Student: The target is a bacterial four helix bundle protein.

Its sequence is: MGHKGFKDLAVWQKAKDLAVSIYRISNSEMKSVDFGLRDQVRRSAVSVASNLAEGDERDTDKESVRYFFIAKGSVAELRTQLQIAHESGYLNGTMYETLEKEYSTLGKRIGKLIQARRTSPRL

The starting minibinder is: QRYDLEPDSPEGRALVERFREEALERLRNGEYDDDDDPEKNLEVLFLEVAYEYFRGEGFSPDEAFDLAEEVFEAFVAALQQ

The two are predicted to dock like this:
């Protein structure tokens, strides 16, 4: 039985599923008005999943923490972009509140992963 | 080089203190991921605040992370006085 890859990482699976949701929602809600913000939202969502995959593939906790930290930062950037989209009239309140809850939870899960890796032996 | 700051310069110390104050505020507001170790929560919050600042200044994710770690190391060193 071989080593499990990053696709077995639960936070990655959630980040990937949310990124797909971001593409679907931005197609329906943000198609006709602001391509710049829509592109930023999409890039941030993909960045979360991509950096989680990178972090899971690193051999040391220090390198993993770098990528997990960047992923968590992308969650914060995305939450900001989604709030701007909502307050600018591009994203309805129900969709915004759902995405905000999902990404807030994901950010906390990534944070716990970071803290565990910074606390592990030689910390 | 607008971020070639020495940690003990007036500008570097002001930045460290700003990040420290913001991190403490987030900690007081319960903005932490793990309630078992307040010191480690403060460390991660400091790094997050610093990272967000440098991202807002236009640095890439890798650059912002490196700068945040550099400022964090200066913060920790100052605490040992």
């Amino acid at each position: 039985m071989g080593h499990k890859g990053f696709k077995d990482l639960a936070v990655w699976q959630k980040a990937k599923d949310l990124a797909v949701s971001i593409y679907r929602i931005s197609n329906s809600e943000m198609k006709s008005v602001d391509f710049g913000l829509r592109d930023q939202v999409r890039r941030s969502a993909v960045s979360v999943a991509s950096n989680l995959a990178e972090g899971d593939e690193r051999d040391t906790d220090k390198e993993s923490v770098r990528y997990f930290f960047i992923a968590k930062g992308s969650v914060a950037e995305l939450r900001t972009q989604l709030q701007i989209a909502h307050e600018s009239g591009y994203l309805n309140g129900t969709m915004y509140e759902t995405l905000e809850k999902e990404y807030s939870t994901l950010g906390k899960r990534i944070g716990k992963l970071i803290q565990a890796r910074r606390t592990s032996p030689r910390l | 080089q607008r971020y070639d700051l020495e940690p003990d310069s007036p500008e570097g110390r002001a930045l460290v203190e700003r990040f420290r104050e913001e991190a403490l505020e987030r900690l007081r507001n319960g903005e932490y991921d793990d309630d078992d170790d307040p010191e480690k929560n403060l460390e991660v919050l400091f790094l997050e605040v610093a990272y967000e600042y440098f991202r807002g200044e236009g640095f890439s994710p890798d650059e912002a992370f490196d700068l945040a770690e550099e400022v964090f190391e200066a913060f920790v060193a100052a605490l040992q006085q």

Tutor: All the structures and binding effects discussed here are computed predictions, not measurements.

Student: The first candidate has asparagine in place of Asp66 and serine in place of Glu69. These acids on binder helix 3 form salt bridges with the target's Arg66 and Arg118, respectively. Is predicted complex formation favoured or disfavoured?

Tutor: Disfavoured, and no reliable pose emerges. Neutral side chains probably hold the arginines less well, though neither mutation can be blamed alone. The starting design remains the parent, on which candidates are built.

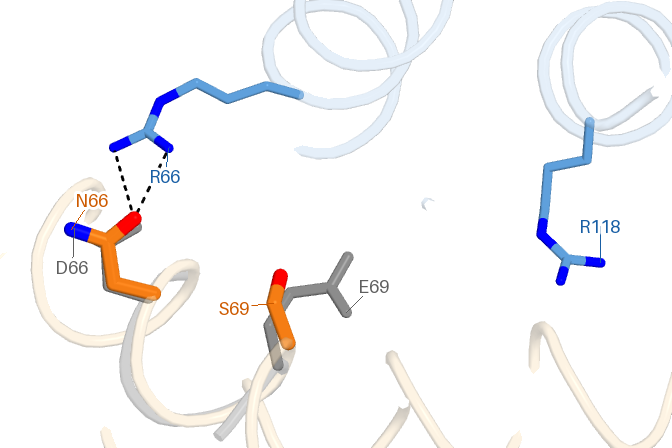
Asparagine in place of Asp66 and serine in place of Glu69, with old side chains gray, new ones orange, and target Arg66 and Arg118 blue. The close-ups each come from a single predicted structure, whose polar contacts are dashed; the discussion ignores those that don't recur across predictions.

Student: Tyr51, on binder helix 2, rests against target Phe69. Could you tell me whether phenylalanine in its place improves predicted affinity?

Tutor: No, predicted affinity is about steady. The new ring leans on target Ile70 instead, suggesting that the hydroxyl is dispensable. The parent keeps tyrosine.

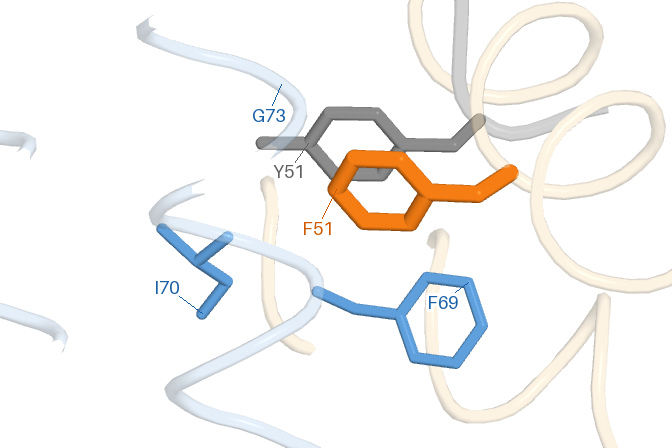
Phenylalanine in place of Tyr51, with target Phe69, Ile70 and Gly73.

Student: Asp34, in a binder loop, has no lasting contact with the target. Rate tyrosine in its place as positive, negative or null for predicted affinity.

Tutor: Null, most likely. The tyrosine lies against target Gly111 and Gln115, and binder Asp33 gains contact with target Lys72 and Lys108. The added contacts bring no evident benefit, and the mutation is left behind.

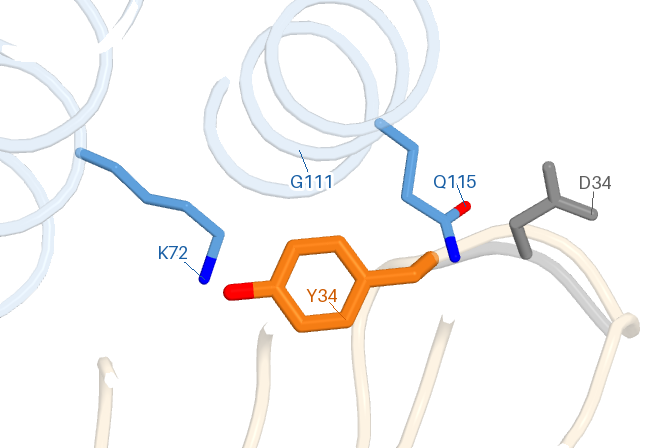
Tyrosine in place of Asp34, with target Lys72, Gly111 and Gln115.

Student: On binder helix 2, Glu52 grazes target Ala76, and Arg55 forms a salt bridge with target Glu77. Are lysine in place of Glu52 and leucine in place of Arg55 expected to strengthen binding?

Tutor: No, they are predicted to weaken it, and the binder's placement becomes uncertain. Leucine cannot pair with Glu77, which may be the cause, but the charge reversal at position 52 could also contribute.

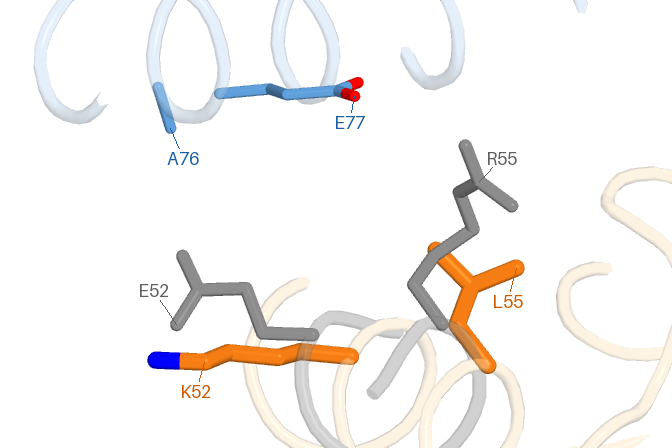
Leucine in place of Arg55 and lysine in place of Glu52, with target Ala76 and Glu77.

Student: Evaluate the effect of serine in place of Arg55, changing only the binder's partner for target Glu77.

Tutor: Computed affinity decreases, with no dependable pose. This isolates position 55: serine is short and neutral, so the likely cost is the lost salt bridge.

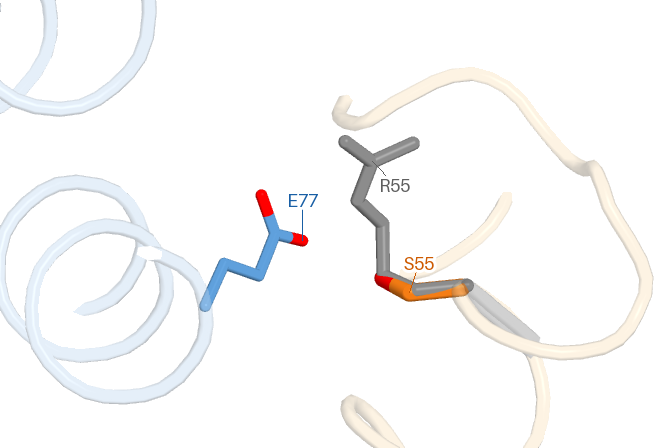
Serine in place of Arg55, laid onto the parent's pose, with target Glu77.

Student: Leu79, on binder helix 3, makes no persistent target contact. Is modelled complex formation favoured or disfavoured by alanine in its place?

Tutor: Neither; it is essentially unaffected in the prediction. Alanine does not engage the target either, which probably explains the indifference. Leucine stays.

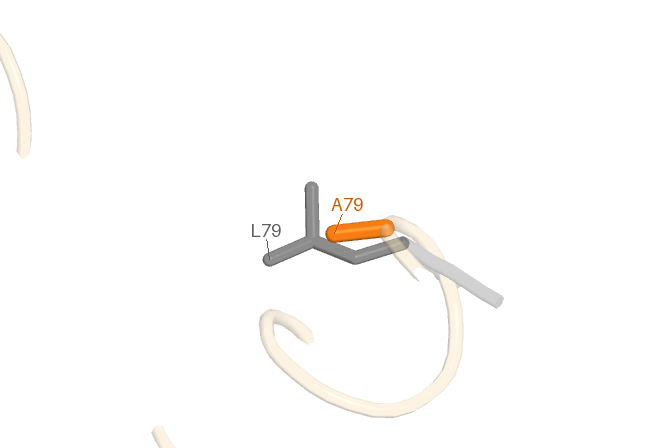
Alanine in place of Leu79, with no target residue near enough to draw.

Student: Does tyrosine in place of Asp66, the binder acid paired with target Arg66, improve predicted affinity?

Tutor: No, predicted affinity drops, and the complex has no clear arrangement. Both candidates that remove this acid fare worse, suggesting that its negative charge matters and that a ring is no substitute.

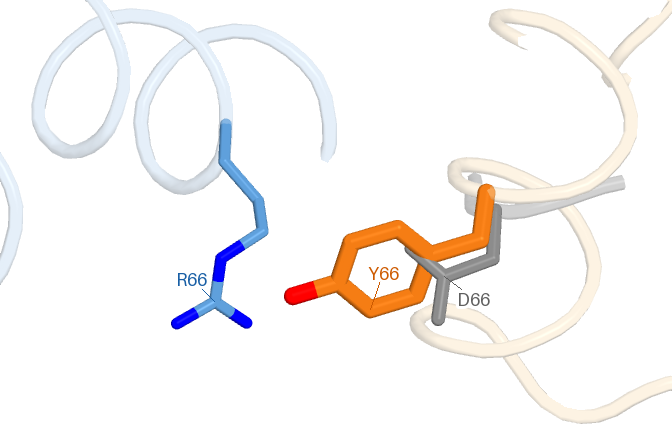
Tyrosine in place of binder Asp66, with target Arg66.

Student: Lys40, on binder helix 2, lies against target Thr119. Rate leucine in its place as positive, negative or null for computed affinity.

Tutor: Null, most likely. Leucine keeps that contact and also reaches target Gln115. Lysine's hydrocarbon stem may already pack well enough here, and the parent retains it.

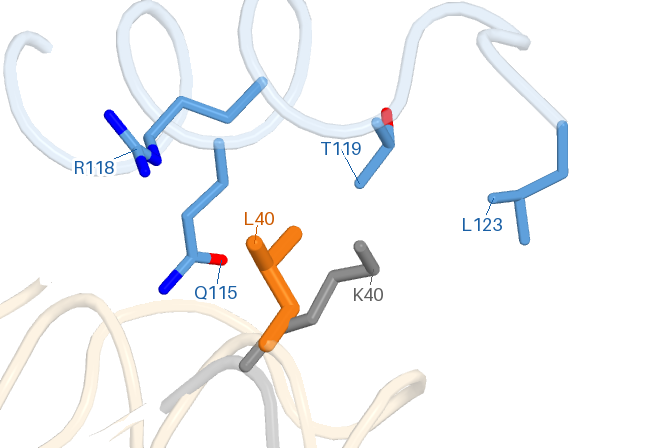
Leucine in place of Lys40, with target Gln115, Arg118, Thr119 and Leu123.

Student: Binder Arg55 and Glu69 pair with target Glu77 and Arg118. Are lysine in place of Arg55 and histidine in place of Glu69 expected to strengthen binding?

Tutor: No, they probably weaken it, according to the prediction, which offers no trustworthy pose. Lysine keeps the charge but lacks arginine's reach and hydrogen-bonding geometry, while histidine gives up the negative charge. Either could be responsible.

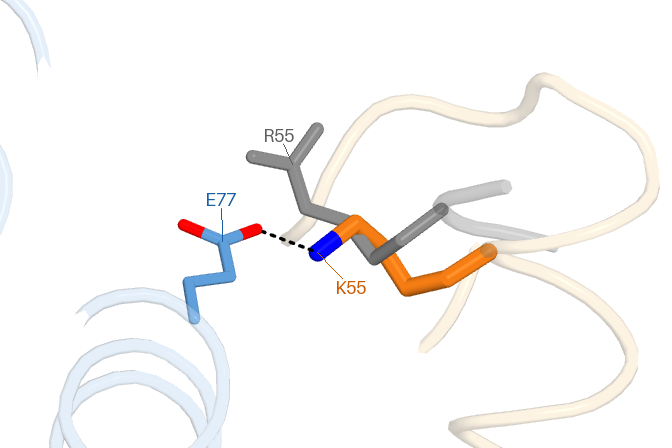
Lysine in place of Arg55, with target Glu77.

Student: Asp33, in the binder loop, touches target Lys112, while Phe65, on binder helix 3, sits against target Arg66 and Phe69. Evaluate asparagine in place of Asp33 together with arginine in place of Phe65.

Tutor: Predicted affinity decreases sharply, and the binder cannot be placed with confidence. Trading an aromatic ring for a positive charge beside target Arg66 looks costly, but this candidate cannot separate the two mutations.

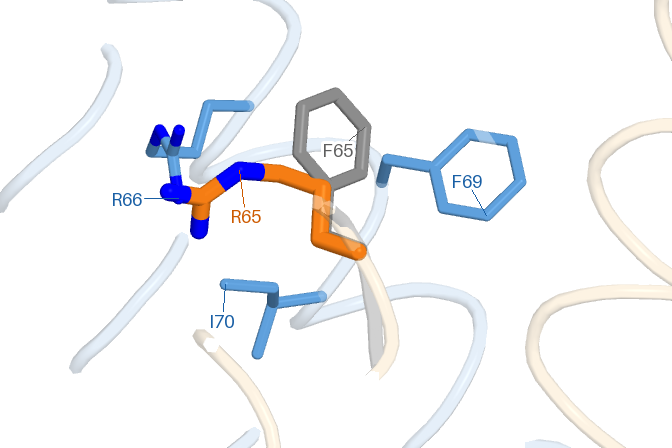
Arginine in place of Phe65, laid onto the parent's pose, with target Arg66, Phe69 and Ile70.

Student: Glu48, on binder helix 2, presses against target Phe69 and Lys72 and forms a salt bridge with that lysine. Is predicted complex formation favoured or disfavoured by serine in its place?

Tutor: Favoured, and this candidate becomes the parent. Ser48 hydrogen-bonds to target Lys72. Binder Val44 now meets target Phe69, binder Leu47 reaches target Arg118, and binder Tyr51 shifts from target Phe69 to Ile70. A smaller polar side chain may let the helix settle more snugly, outweighing the lost salt bridge.

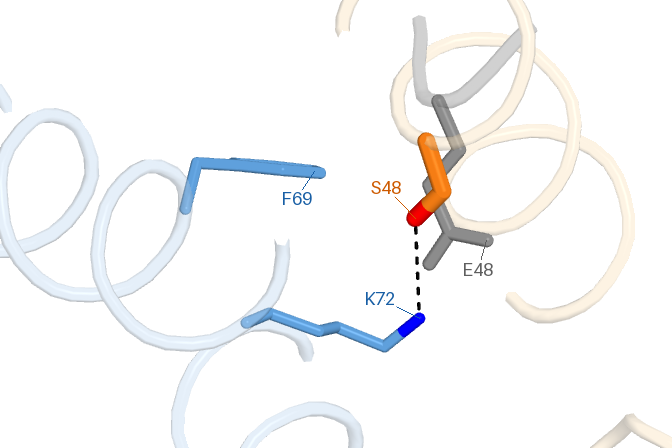
Serine in place of Glu48, with target Phe69 and Lys72.

Student: In this Ser48 parent, Glu69 still pairs with target Arg118. Could you tell me whether leucine in place of Glu69 improves modelled affinity?

Tutor: No, modelled affinity drops. The leucine only brushes target Leu123, and binder Leu47 loses contact with Arg118. The acid may hold that arginine in position, which would also fit the earlier candidates with serine or histidine here.

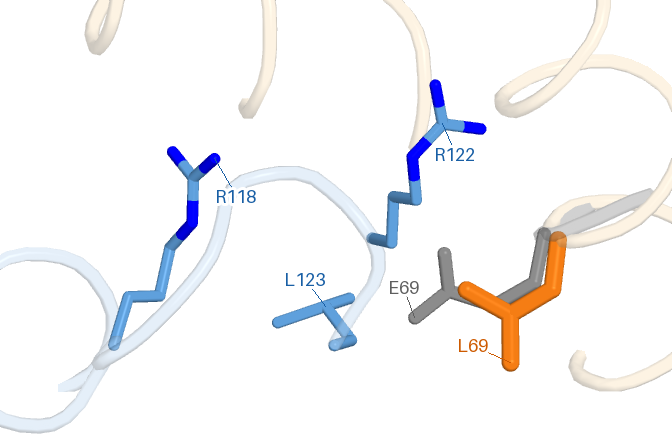
Leucine in place of Glu69, with target Arg118, Arg122 and Leu123.

Student: Val44, on binder helix 2, contacts target Phe69. Rate lysine in its place as positive, negative or null for predicted affinity.

Tutor: Strongly negative, most likely, with no well-defined complex predicted. A long, charged side chain probably suits the aromatic surface poorly, and nearby target Lys72 and Lys112 may repel it.

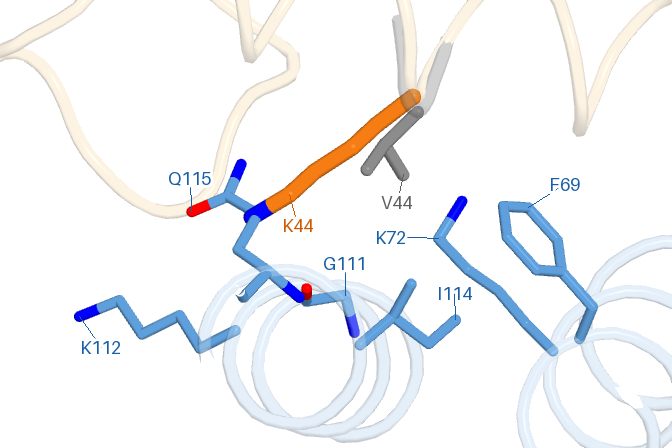
Lysine in place of Val44, laid onto the parent's pose, with target residues including Phe69, Lys72 and Lys112.

Student: On binder helix 2, Glu39 skims target Arg122 and Leu123, and Ser48 hydrogen-bonds to target Lys72. Are aspartate in place of Glu39 and lysine in place of Ser48 expected to strengthen binding?

Tutor: No, they are predicted to weaken it greatly, leaving the pose unresolved. Lysine could crowd position 48 and repel target Lys72, although a contribution from the shorter acid at position 39 cannot be excluded.

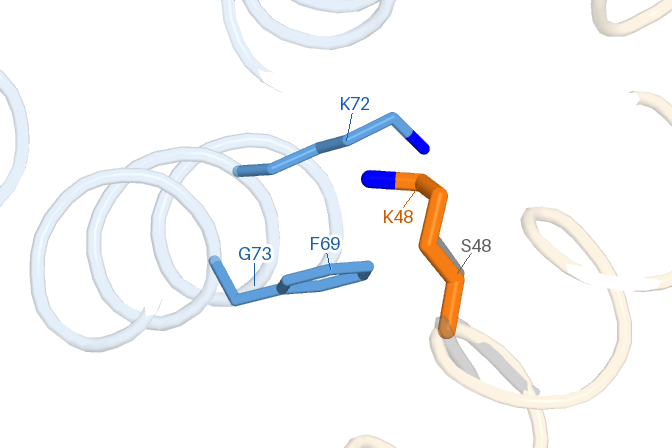
Lysine in place of Ser48, laid onto the parent's pose, with target Phe69, Lys72 and Gly73.

Student: Glu43, on binder helix 2, lies along target Arg118 and forms a salt bridge with it. Evaluate the effect of methionine in its place.

Tutor: Computed affinity decreases steeply, and no convincing pose remains. Methionine offers length for packing but no charge, so the pairing with Arg118 is probably what matters.

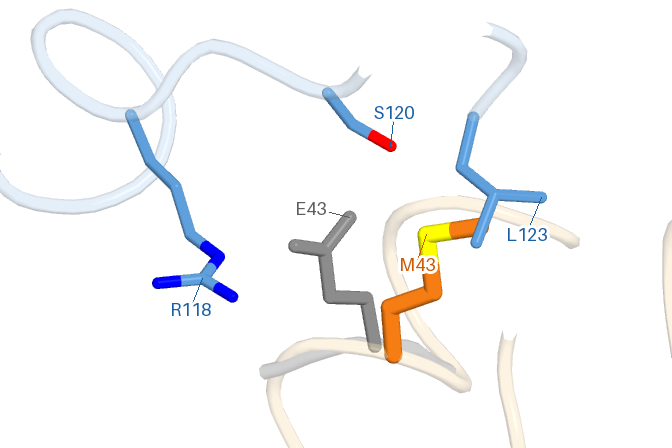
Methionine in place of Glu43, laid onto the parent's pose, with target Arg118, Ser120 and Leu123.

Student: Binder Phe65 still sits against target Arg66 and Phe69. Is predicted complex formation favoured or disfavoured by arginine in place of Phe65 on its own?

Tutor: Heavily disfavoured, again without a reliable pose. In this parent the arginine does the damage without any loop mutation, probably by removing aromatic packing and bringing like charges together.

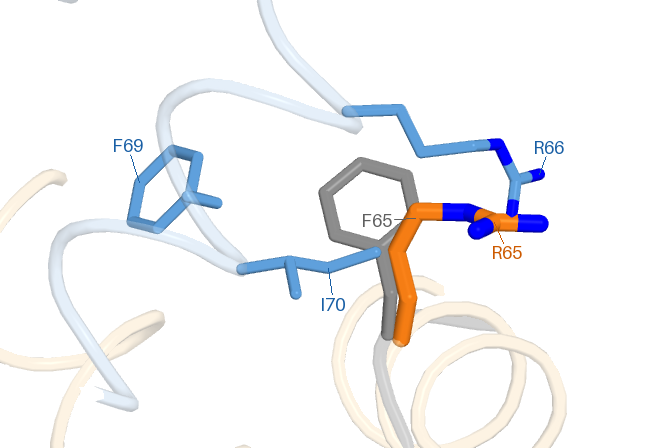
Arginine in place of Phe65, overlaid on the parent's pose, with target Arg66, Phe69 and Ile70.

Student: Does tyrosine in place of Phe65, facing those same target residues, improve predicted affinity?

Tutor: Yes, predicted affinity improves, and Tyr65 joins Ser48 in the parent. Its ring preserves the packing against target Arg66 and Phe69. The hydroxyl may suit the polar surroundings, but the unchanged contacts do not explain the gain.

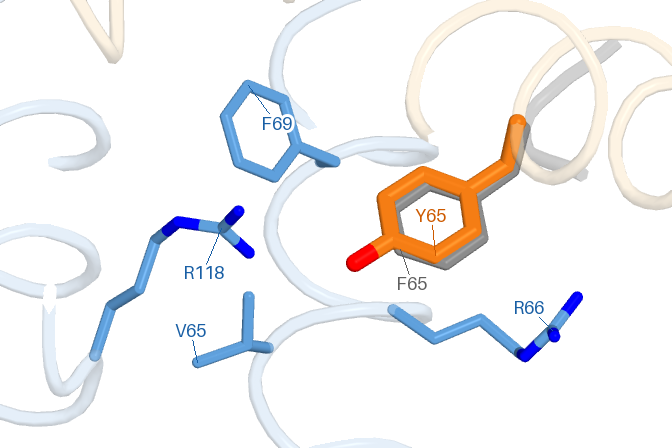
Tyrosine in place of Phe65, with target Val65, Arg66, Phe69 and Arg118.

Student: Leu47, on binder helix 2, contacts target Phe69 and Arg118, while Phe75, on binder helix 3, just reaches target Leu123. Rate isoleucine in place of each as positive, negative or null for computed affinity.

Tutor: Positive, most likely, and both mutations are carried forward. Ile47 keeps the contact with Phe69 but not Arg118, and Ile75 has no sustained target contact. Isoleucine's branching might improve the fit at the interface or within the binder, but the contacts give no clear reason, and neither mutation earns the credit alone.

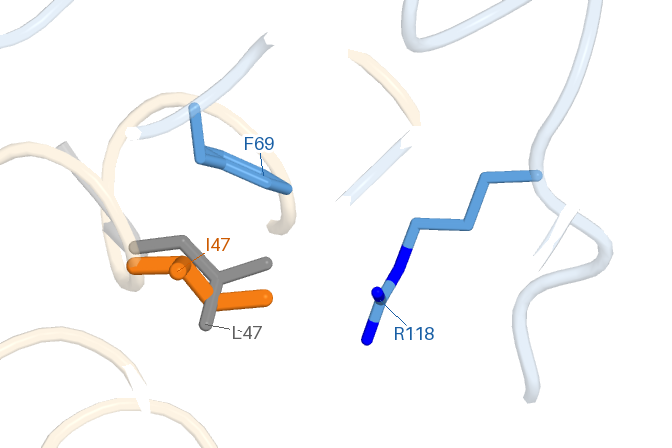
Isoleucine in place of Leu47, with target Phe69 and Arg118.

Student: Which design comes out best overall?

Tutor: The one combining Ile47, Ser48, Tyr65 and Ile75. It is predicted to bind far better than the starting design, with a confidently modelled interface.

Its sequence is: QRYDLEPDSPEGRALVERFREEALERLRNGEYDDDDDPEKNLEVLFISVAYEYFRGEGFSPDEAYDLAEEVFEAIVAALQQ

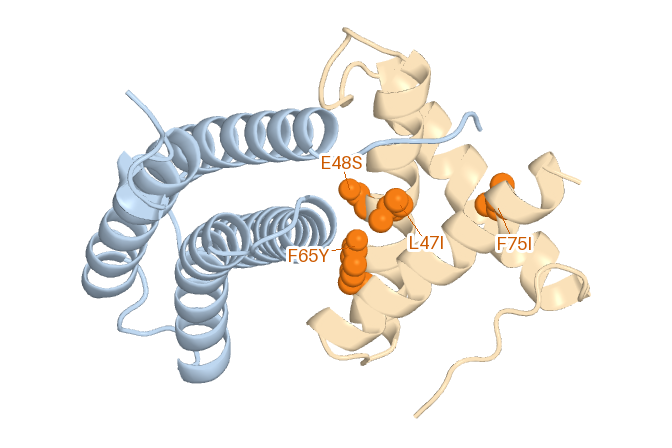
The whole final complex, with the target pale blue, the binder pale orange, and side chains that differ from the start as orange spheres.

Student: What does this target want from a binder?

Tutor: The predictions favour a nonpolar patch on binder helices 2 and 3, bordered by complementary charges. Binder Val44, Ile47 and Tyr65 surround target Phe69, while binder Tyr51 and Pro61 cover target Ile70. Aliphatic side chains suit positions 44 and 47, and an aromatic ring suits position 65, where tyrosine does best. At position 48, a small hydrogen-bonding partner for target Lys72 does better than glutamate with its salt bridge.

Around that patch, the predictions favour binder Glu43 and Glu69 facing target Arg118, binder Asp66 facing target Arg66, and binder Arg55 facing target Glu77. Binder Asp62 also pairs with target Arg66, though no candidate tests it. The mutations at binder positions 34, 40, 51 and 79 make little difference, even where they add contacts. The changes to avoid are removing those bordering salt bridges and putting positive charge near target Phe69, at binder positions 44 and 65 and probably 48.